# Tuning a nanobody against an integron gene cassette protein

The starting design was a 124-residue nanobody modelled against an integron gene cassette protein from Pseudomonadota. Every structure and binding outcome here was computed, not measured.

Target: MQVSVLVILFRGRERITIHDDSIKAWSELVQFVDASWSDSHATAQICPPTAEEERIQLFFSETGASYILGEADISALAARVLPMKD

Starting nanobody: QVQLQESGGGLVQAGGSLRLSCAASGRFIIIVLMGWFRQAPGKEREFVAAVTRFEGTTYYADSVKGRFTISRDNAKNTVFLQMNSLKPEDTAVYYCAGAQKLPPKLTEEDVDYWGKGTQVTVSS

Structure prediction before any mutation:
């Protein structure tokens, strides 16, 4: 059972989210950047690039925030909380 | 630790083609940018091509544009470099490269993971 993990460090806070797949984790990262764009004074006066990759790269470079995308196998945890079928 | 494994190198005559592959394993960290650098004897390692994971944006060095095509298979965590119309000056060790974040520039300093390299030799 594979999940995708998104970690964002922004304004001294860690935000960790877990997603079904990497596309959903990427979508969450894009949504975070879009929601934070006008609230961060490092980016508020910059026109956001239309391409998602450019927008993410610019946001993190201008604000000094960071992110990591990862994958995890949670099969051992899932086996402890979900009934196993023979 | 992420490991990058290249294959497909070899000897080919000028005007020929080769296809390089690079597979990533050891996969906690998602590699958002994968690509290739090359180093000819006595020269600095130089950028060749790269492709992004999510939007599929491709980048090429001017010296290879129109001759080389980069692609990726996200399900296999593999990147491919199709090299056509090969020239003797393409002779080099080709290194697979990966980055865990989208860098502002495509330089060696932004690469987080390197492969061991595969030799490509183009003879006259």
């Amino acid at each position: 059972m594979q999940v995708s993990v998104l970690v964002i460090l922004f304004r001294g806070r860690e935000r960790i989210t877990i997603h079904d797949d990497s596309i959903k984790a990427w979508s969450e990262l894009v949504q975070f950047v879009d929601a934070s764009w006008s609230d961060s004074h490092a980016t508020a006066q910059i026109c956001p690039p239309t391409a998602e990759e450019e927008r993410i790269q610019l946001f993190f470079s201008e604000t000094g925030a960071s992110y990591i995308l990862g994958e995890a196998d949670i099969s051992a945890l899932a086996a402890r909380v979900l009934p196993m079928k023979d | 630790q992420v490991q990058l494994q290249e294959s497909g190198g070899g000897l080919v005559q000028a005007g020929g083609s080769l296809r390089l592959s690079c597979a990533a394993s050891g996969r906690f960290i998602i590699i958002v940018l994968m690509g290739w650098f090359r180093q000819a004897p006595g020269k600095e390692r130089e950028f060749v091509a790269a492709v992004t994971r999510f939007e599929g944006t491709t980048y090429y060095a001017d010296s290879v544009k129109g001759r080389f095509t980069i692609s990726r298979d996200n399900a296999k965590n593999t990147v491919f470099l199709q090299m056509n119309s090969l020239k003797p000056e393409d002779t080099a060790v080709y290194y697979c490269a990966g980055a865990q974040k989208l860098p502002p520039k495509l330089t060696e300093e932004d690469v987080d993971y390197w492969g061991k390299g595969t030799q490509v030799t183009v003879s006259s």

Numbering runs sequentially along each chain, not by an antibody scheme. In the binder's CDR1 loop, Phe28 and Ile30 made backbone hydrogen bonds to Glu71 and Leu69 of a target strand. In CDR2, Arg53 bonded to target Ser22 and Glu71, Phe54 lay against Ser22, Trp26 and Leu69, and Thr52, Glu55 and Thr57 gathered around the target's helical Glu53. CDR3 reached target Tyr67 and Glu53.

Each trial mutated the best design so far, called the template, and was compared with it.

## 1. T52Q

T52Q in CDR2 was strongly disfavored by the calculation. Threonine had nestled against target Glu53 and hydrogen-bonded to it. The glutamine variant could not be placed reliably, so poor fit of the longer side chain is only a guess.

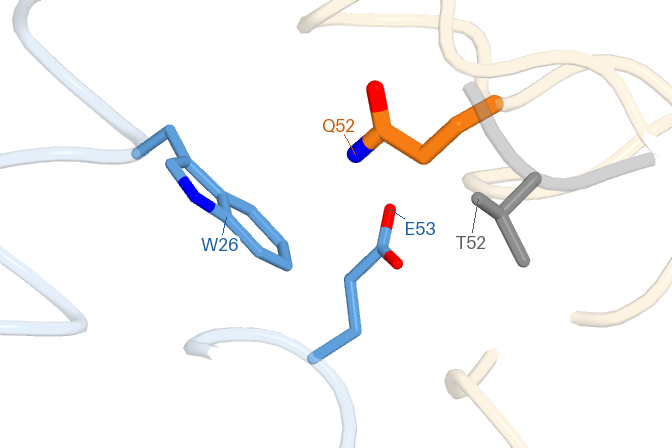
T52Q near target Trp26 and Glu53, with the old side chain gray, the new one orange and target residues blue. Only one of the repeated predictions is pictured each time, with dashes for its possible hydrogen bonds; only those that persist from model to model count as bonds in the text.

## 2. I30L

I30L in CDR1 left predicted binding about the same and was not kept. Leucine, an isomer of isoleucine, preserved the backbone bond to target Leu69 and the packing from Leu69 to Glu71. Binder Arg53 lost its polar contacts at no evident net cost.

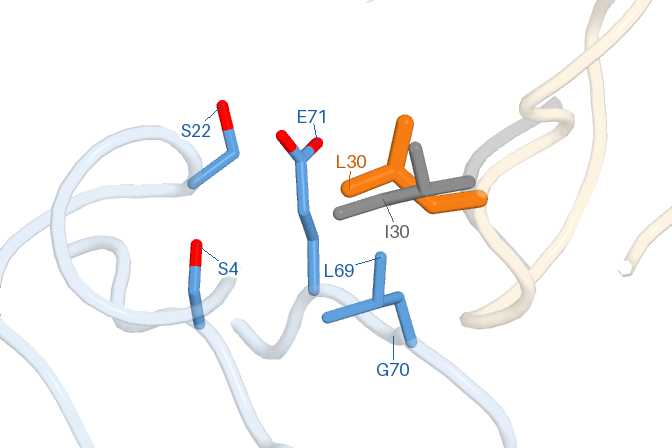
I30L beside target Leu69, Gly70 and Glu71.

## 3. E55K

With E55K in CDR2, predicted binding was stronger, and this became the template. Glutamate had hydrogen-bonded to target Glu53, but also held a negative charge beside both Glu52 and Glu53. Lysine rested against the same pair. Relief of repulsion probably outweighed the loss of those hydrogen bonds and of binder Arg53's polar contacts.

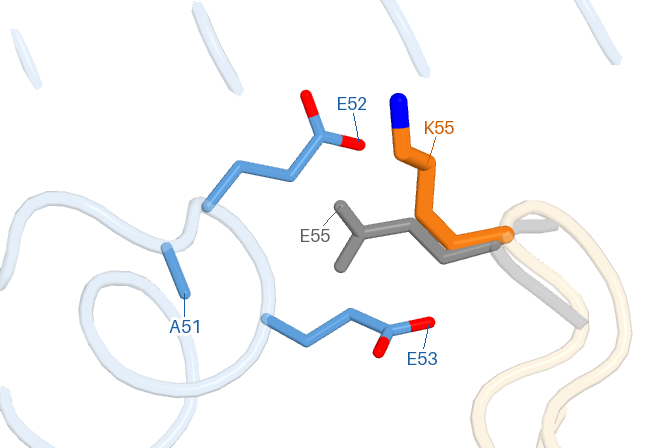
E55K beside target Glu52 and Glu53.

## 4. T52N

T52N ranked higher and was carried forward. Asparagine kept the hydrogen bond to target Glu53 with less packing, while CDR1 shifted along the target strand. The backbone bonds of binder Phe28 and Ile30 gave way to one from Ile29 to target Glu71, and binder Ile30 and Val32 settled against target Ile68 and Leu69, respectively. The benefit may have come from this rearrangement.

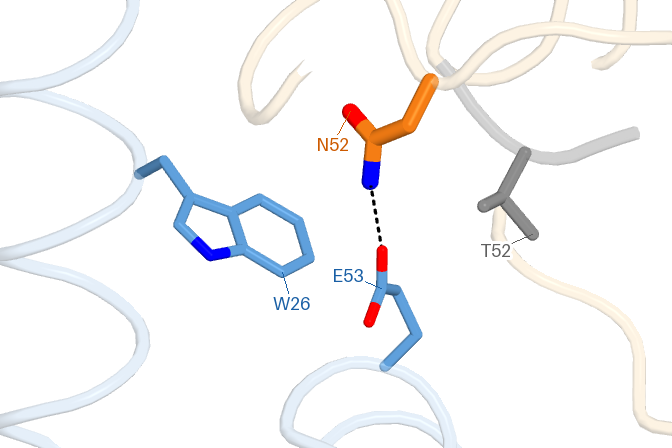
T52N near target Trp26 and Glu53.

## 5. N52V and P104L

Combining N52V with P104L in CDR3 made predicted binding much weaker. Valine touched target Trp26 but could not hydrogen-bond to Glu53, and binder framework Asn74 lost its bonds to target Gln2 and Ser22. Leucine met target Gln57 as proline had. Position 52 seemed the likelier cause, though neither mutation was tested alone.

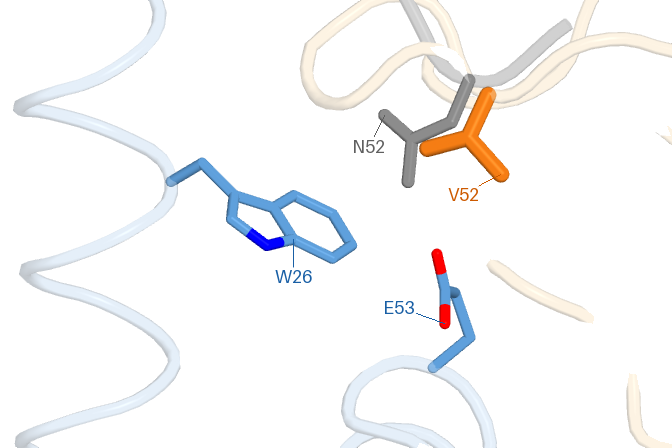
N52V near target Trp26 and Glu53.

## 6. I29R and P103R

I29R in CDR1 with P103R in CDR3 ranked about level with the template, which stayed. Arg29 retained the backbone bond to target Glu71, adding a salt bridge to it and a hydrogen bond to Gln2. Arg103 gained a backbone-mediated bond to target Gln57. Binder Asn52, however, lost its bond to target Glu53, perhaps cancelling these gains.

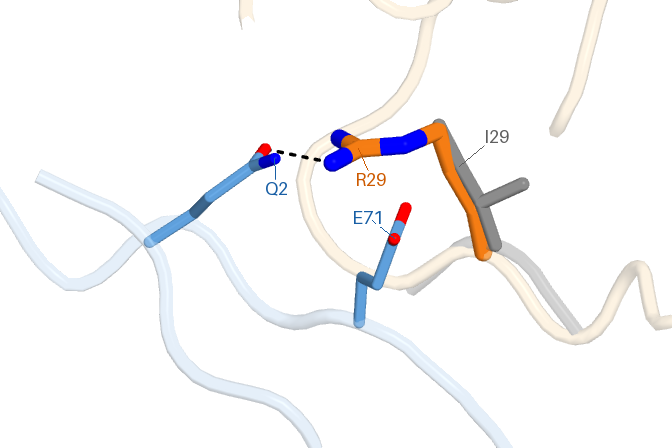
I29R with target Gln2 and Glu71.

## 7. F28W

F28W in CDR1 was expected neither to help nor to hurt, and was not adopted. Both rings covered target Val5, Gly70, Glu71 and Ala72. The patch apparently had room for a larger aromatic but offered it nothing more.

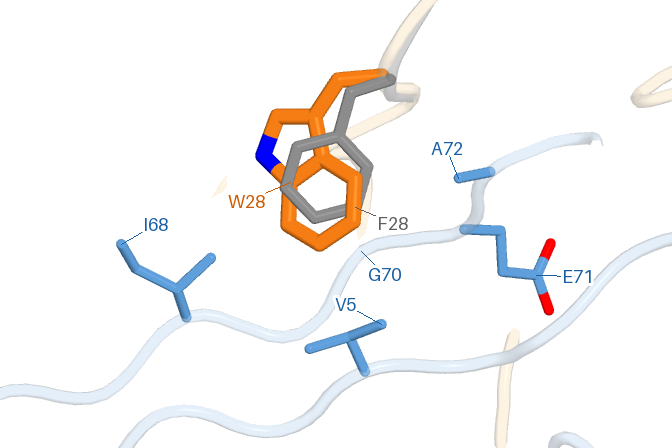
F28W beside target Val5, Gly70, Glu71 and Ala72.

## 8. I31Y

I31Y in CDR1 was predicted to destabilize the complex greatly. Isoleucine had only grazed target Leu69, and tyrosine found no lasting partner. Elsewhere, binder Asn74, Leu102 and Pro104 lost contacts with target Gln2, Tyr67 and Gln57, respectively. The bulky ring may have disturbed how the nanobody sat.

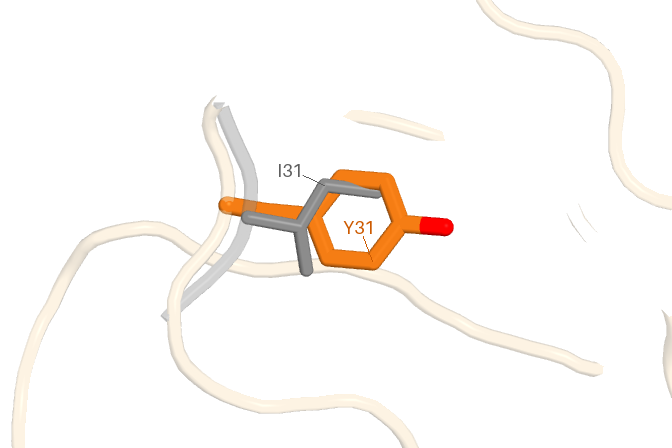
I31Y, with no target residue close enough to be drawn.

## 9. F54L

The CDR2 mutation F54L ranked far lower. Phenylalanine had spanned target Ser22 and Trp26 on a helix and Leu69, Gly70 and Glu71 on the strand. Leucine reached only Trp26, and binder Val32 and Asn74 also lost contacts. Bridging helix and strand seemed to require a broad, flat ring.

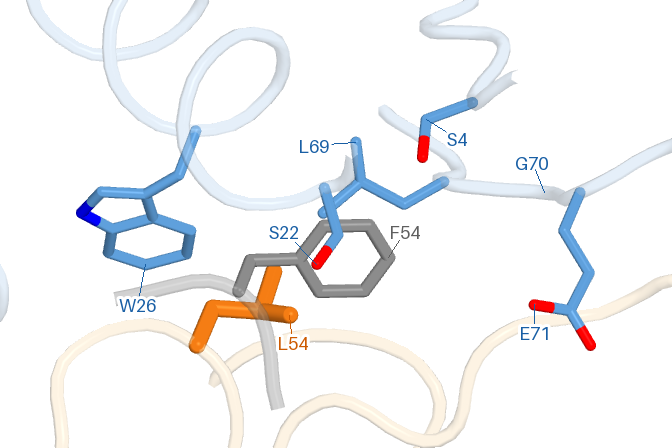
F54L among target Ser22, Trp26, Leu69, Gly70 and Glu71.

## 10. N52S

Predicted binding was weaker with N52S. Serine still hydrogen-bonded to target Glu53, but CDR1 slipped back to its original backbone pairing through Phe28 and Ile30. This suggested that asparagine's advantage involved the placement of CDR1 as well as the local bond.

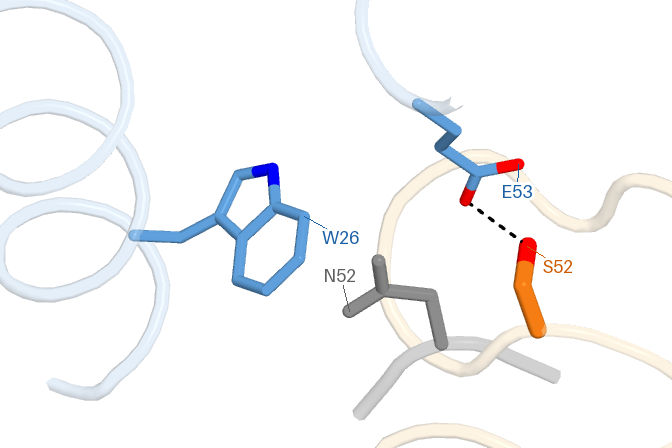
N52S near target Trp26 and Glu53.

## 11. R53Y

The calculation disfavored R53Y in CDR2. In this template, arginine formed a salt bridge with target Glu71, whereas tyrosine merely leaned against it. A neutral ring was presumably a poorer partner for the carboxylate.

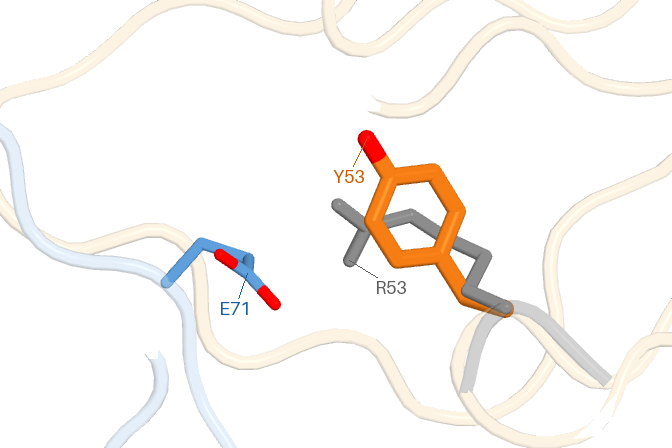
R53Y beside target Glu71.

## 12. K55H

K55H was expected to hurt binding. By now, Lys55 lay against target Trp26 and formed salt bridges with Glu52 and Glu53. Histidine kept the Trp26 contact but offered the acids only hydrogen bonds. Being mostly uncharged at neutral pH, it probably complemented them less well.

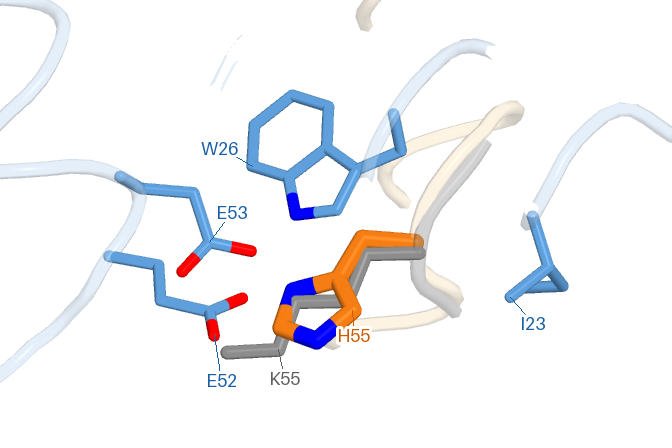
K55H near target Trp26, Glu52 and Glu53.

## 13. N52G

N52G ranked far below the template. With no side chain, glycine lost the hydrogen bond to target Glu53 and hardly reached it. CDR1 also reverted to its original pairing. Losing both features could explain why glycine fared worse than serine.

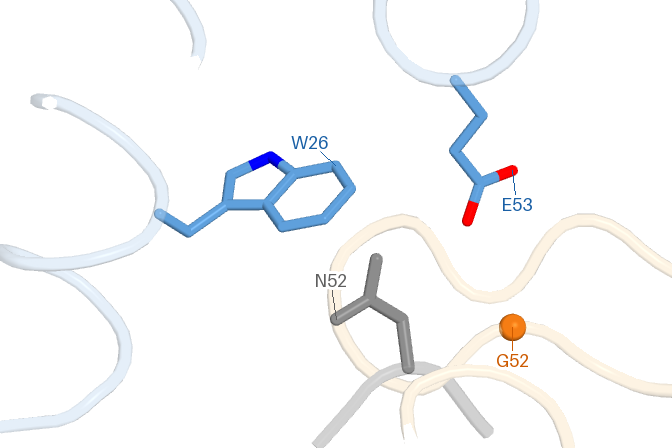
N52G near target Trp26 and Glu53.

## 14. K55E

K55E, restoring the starting residue, made predicted binding far weaker. Contact with target Trp26 survived, but the salt bridges to Glu52 and Glu53 became like-charge encounters, and binder Thr57 lost its bond to target Glu53. New contacts elsewhere did not compensate. The order of lysine, histidine, then glutamate pointed to charge as the deciding property.

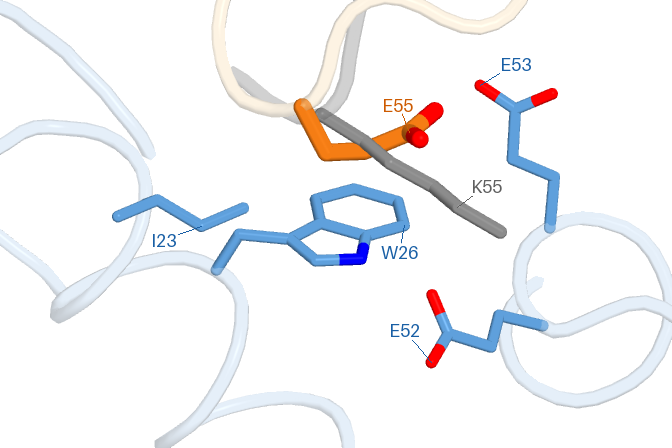
K55E near target Trp26, Glu52 and Glu53.

## 15. F28Y and R53E

Together, F28Y and R53E were predicted to destabilize the complex. Of phenylalanine's target partners, Tyr28 kept only Ala72. The binder's new glutamate lost the salt bridge to target Glu71 and just brushed Ser22, while binder Asn52 and Asn74 each lost hydrogen bonding. Either mutation could have been responsible.

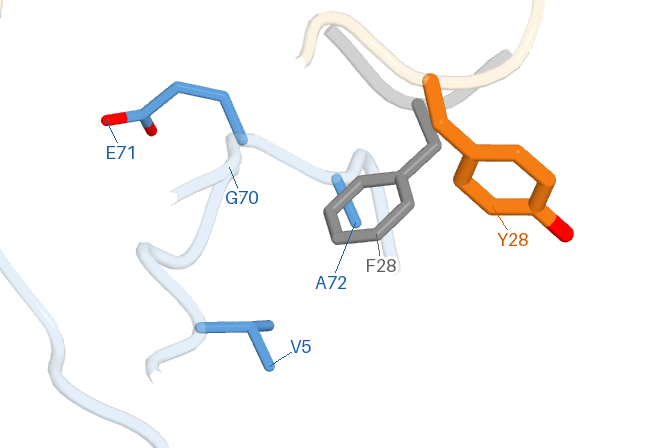
F28Y beside target Val5, Gly70, Glu71 and Ala72.

## 16. K101R and P104H

The CDR3 pair K101R and P104H left the ranking essentially unchanged and was not kept. Arginine sat more fully against target Tyr67 than lysine had, whereas histidine loosened proline's contact with target Gln57. The changes may have offset each other, or both may have mattered little.

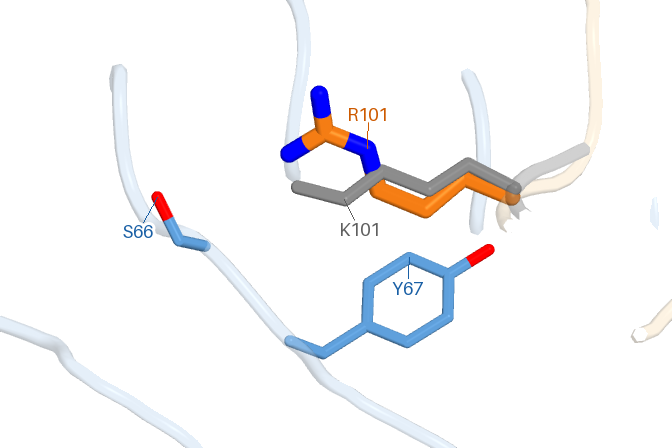
K101R beside target Ser66 and Tyr67.

## 17. F54Y and L102I

F54Y in CDR2 with L102I in CDR3 was favored by the calculation, and both entered the template. Tyrosine still spanned target Ser22, Trp26, Leu69 and Glu71, and added a hydrogen bond to Glu71. Ile102 kept leucine's contacts with target Trp26 and Glu53 and its backbone bond to Tyr67, but no longer reached Ile56. The new hydroxyl was a plausible source of the gain, although no variant separated the two mutations.

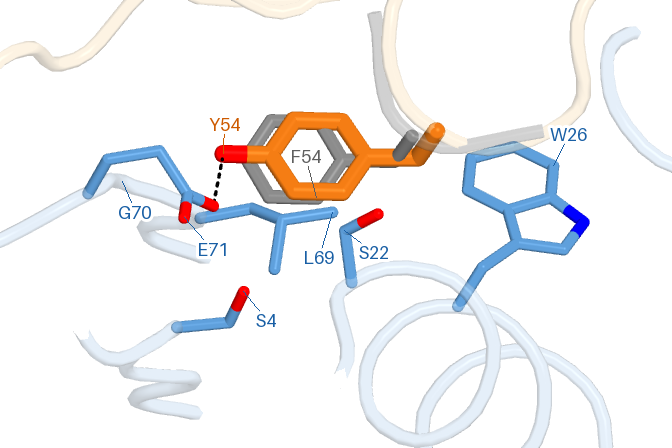
F54Y among target Ser22, Trp26, Leu69 and Glu71.

## 18. I31G and N52R

I31G with N52R was expected to hurt binding severely. Gly31 gained a backbone bond to target Leu69, which isoleucine had only skimmed. Arg52 lay against target Glu53 but lost asparagine's hydrogen bond and Trp26 contact, and binder Lys55, Thr57 and Lys101 lost some packing. Crowding by arginine, extra flexibility from glycine, or both may have been responsible.

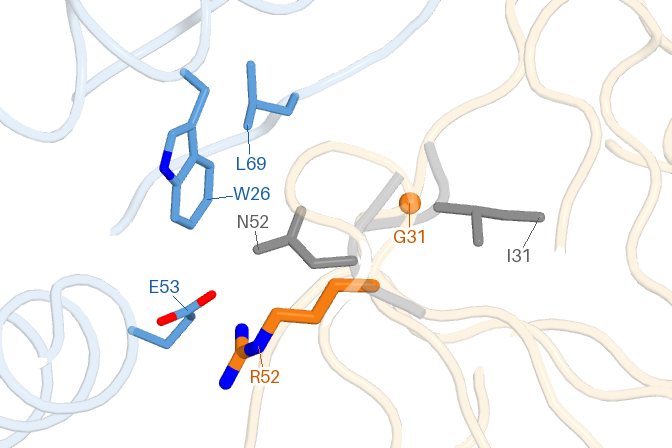
N52R and I31G with target Trp26, Glu53 and Leu69.

## The resulting design

The best design came from trial 17 and carried T52N, F54Y, E55K and L102I. It ranked far higher than the start, and its interface was predicted with confidence.

Final nanobody: QVQLQESGGGLVQAGGSLRLSCAASGRFIIIVLMGWFRQAPGKEREFVAAVNRYKGTTYYADSVKGRFTISRDNAKNTVFLQMNSLKPEDTAVYYCAGAQKIPPKLTEEDVDYWGKGTQVTVSS

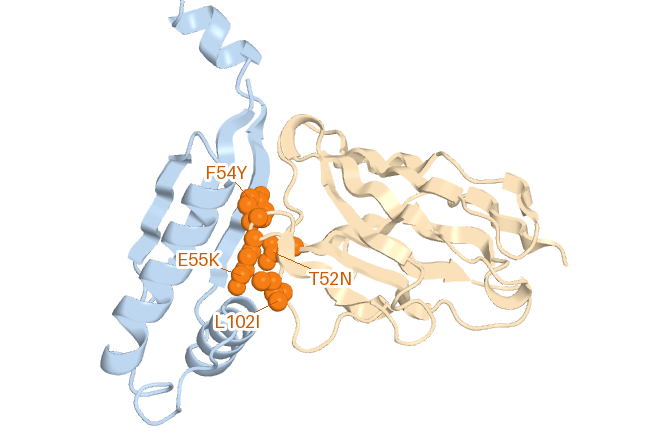
The final complex, with the target pale blue, the binder pale orange and side chains that differ from the start as orange spheres.

## What this target wants from a binder

The predictions favored a CDR2 matched to an acidic surface: lysine at binder position 55 facing target Glu52 and Glu53, and arginine at 53 near target Glu71, although that salt bridge was not a steady feature of every model. Position 54 called for an aromatic ring between the target's Trp26 helix and Leu69 strand. Position 52 did best with compact, polar asparagine, which joined Thr57 in bonding to target Glu53.

In CDR1, the favored arrangement paired the backbones of Arg27 and Ile29 with target Asp73 and Glu71. Phenylalanine or tryptophan suited position 28, while hydrophobic Ile30 and Val32 covered target Ile68 and Leu69. In CDR3, a branched hydrophobic residue at 102 met target Trp26 and held a backbone bond to Tyr67.

The calculations argued against an acid at binder position 55, losing the positive charge at 53 or the ring at 54, and tyrosine at 31. Every design with a long, nonpolar or absent side chain at 52 ranked far lower, though some carried a second mutation. Designs with new arginines in CDR1 or CDR3 showed no predicted gain, even where they added contacts.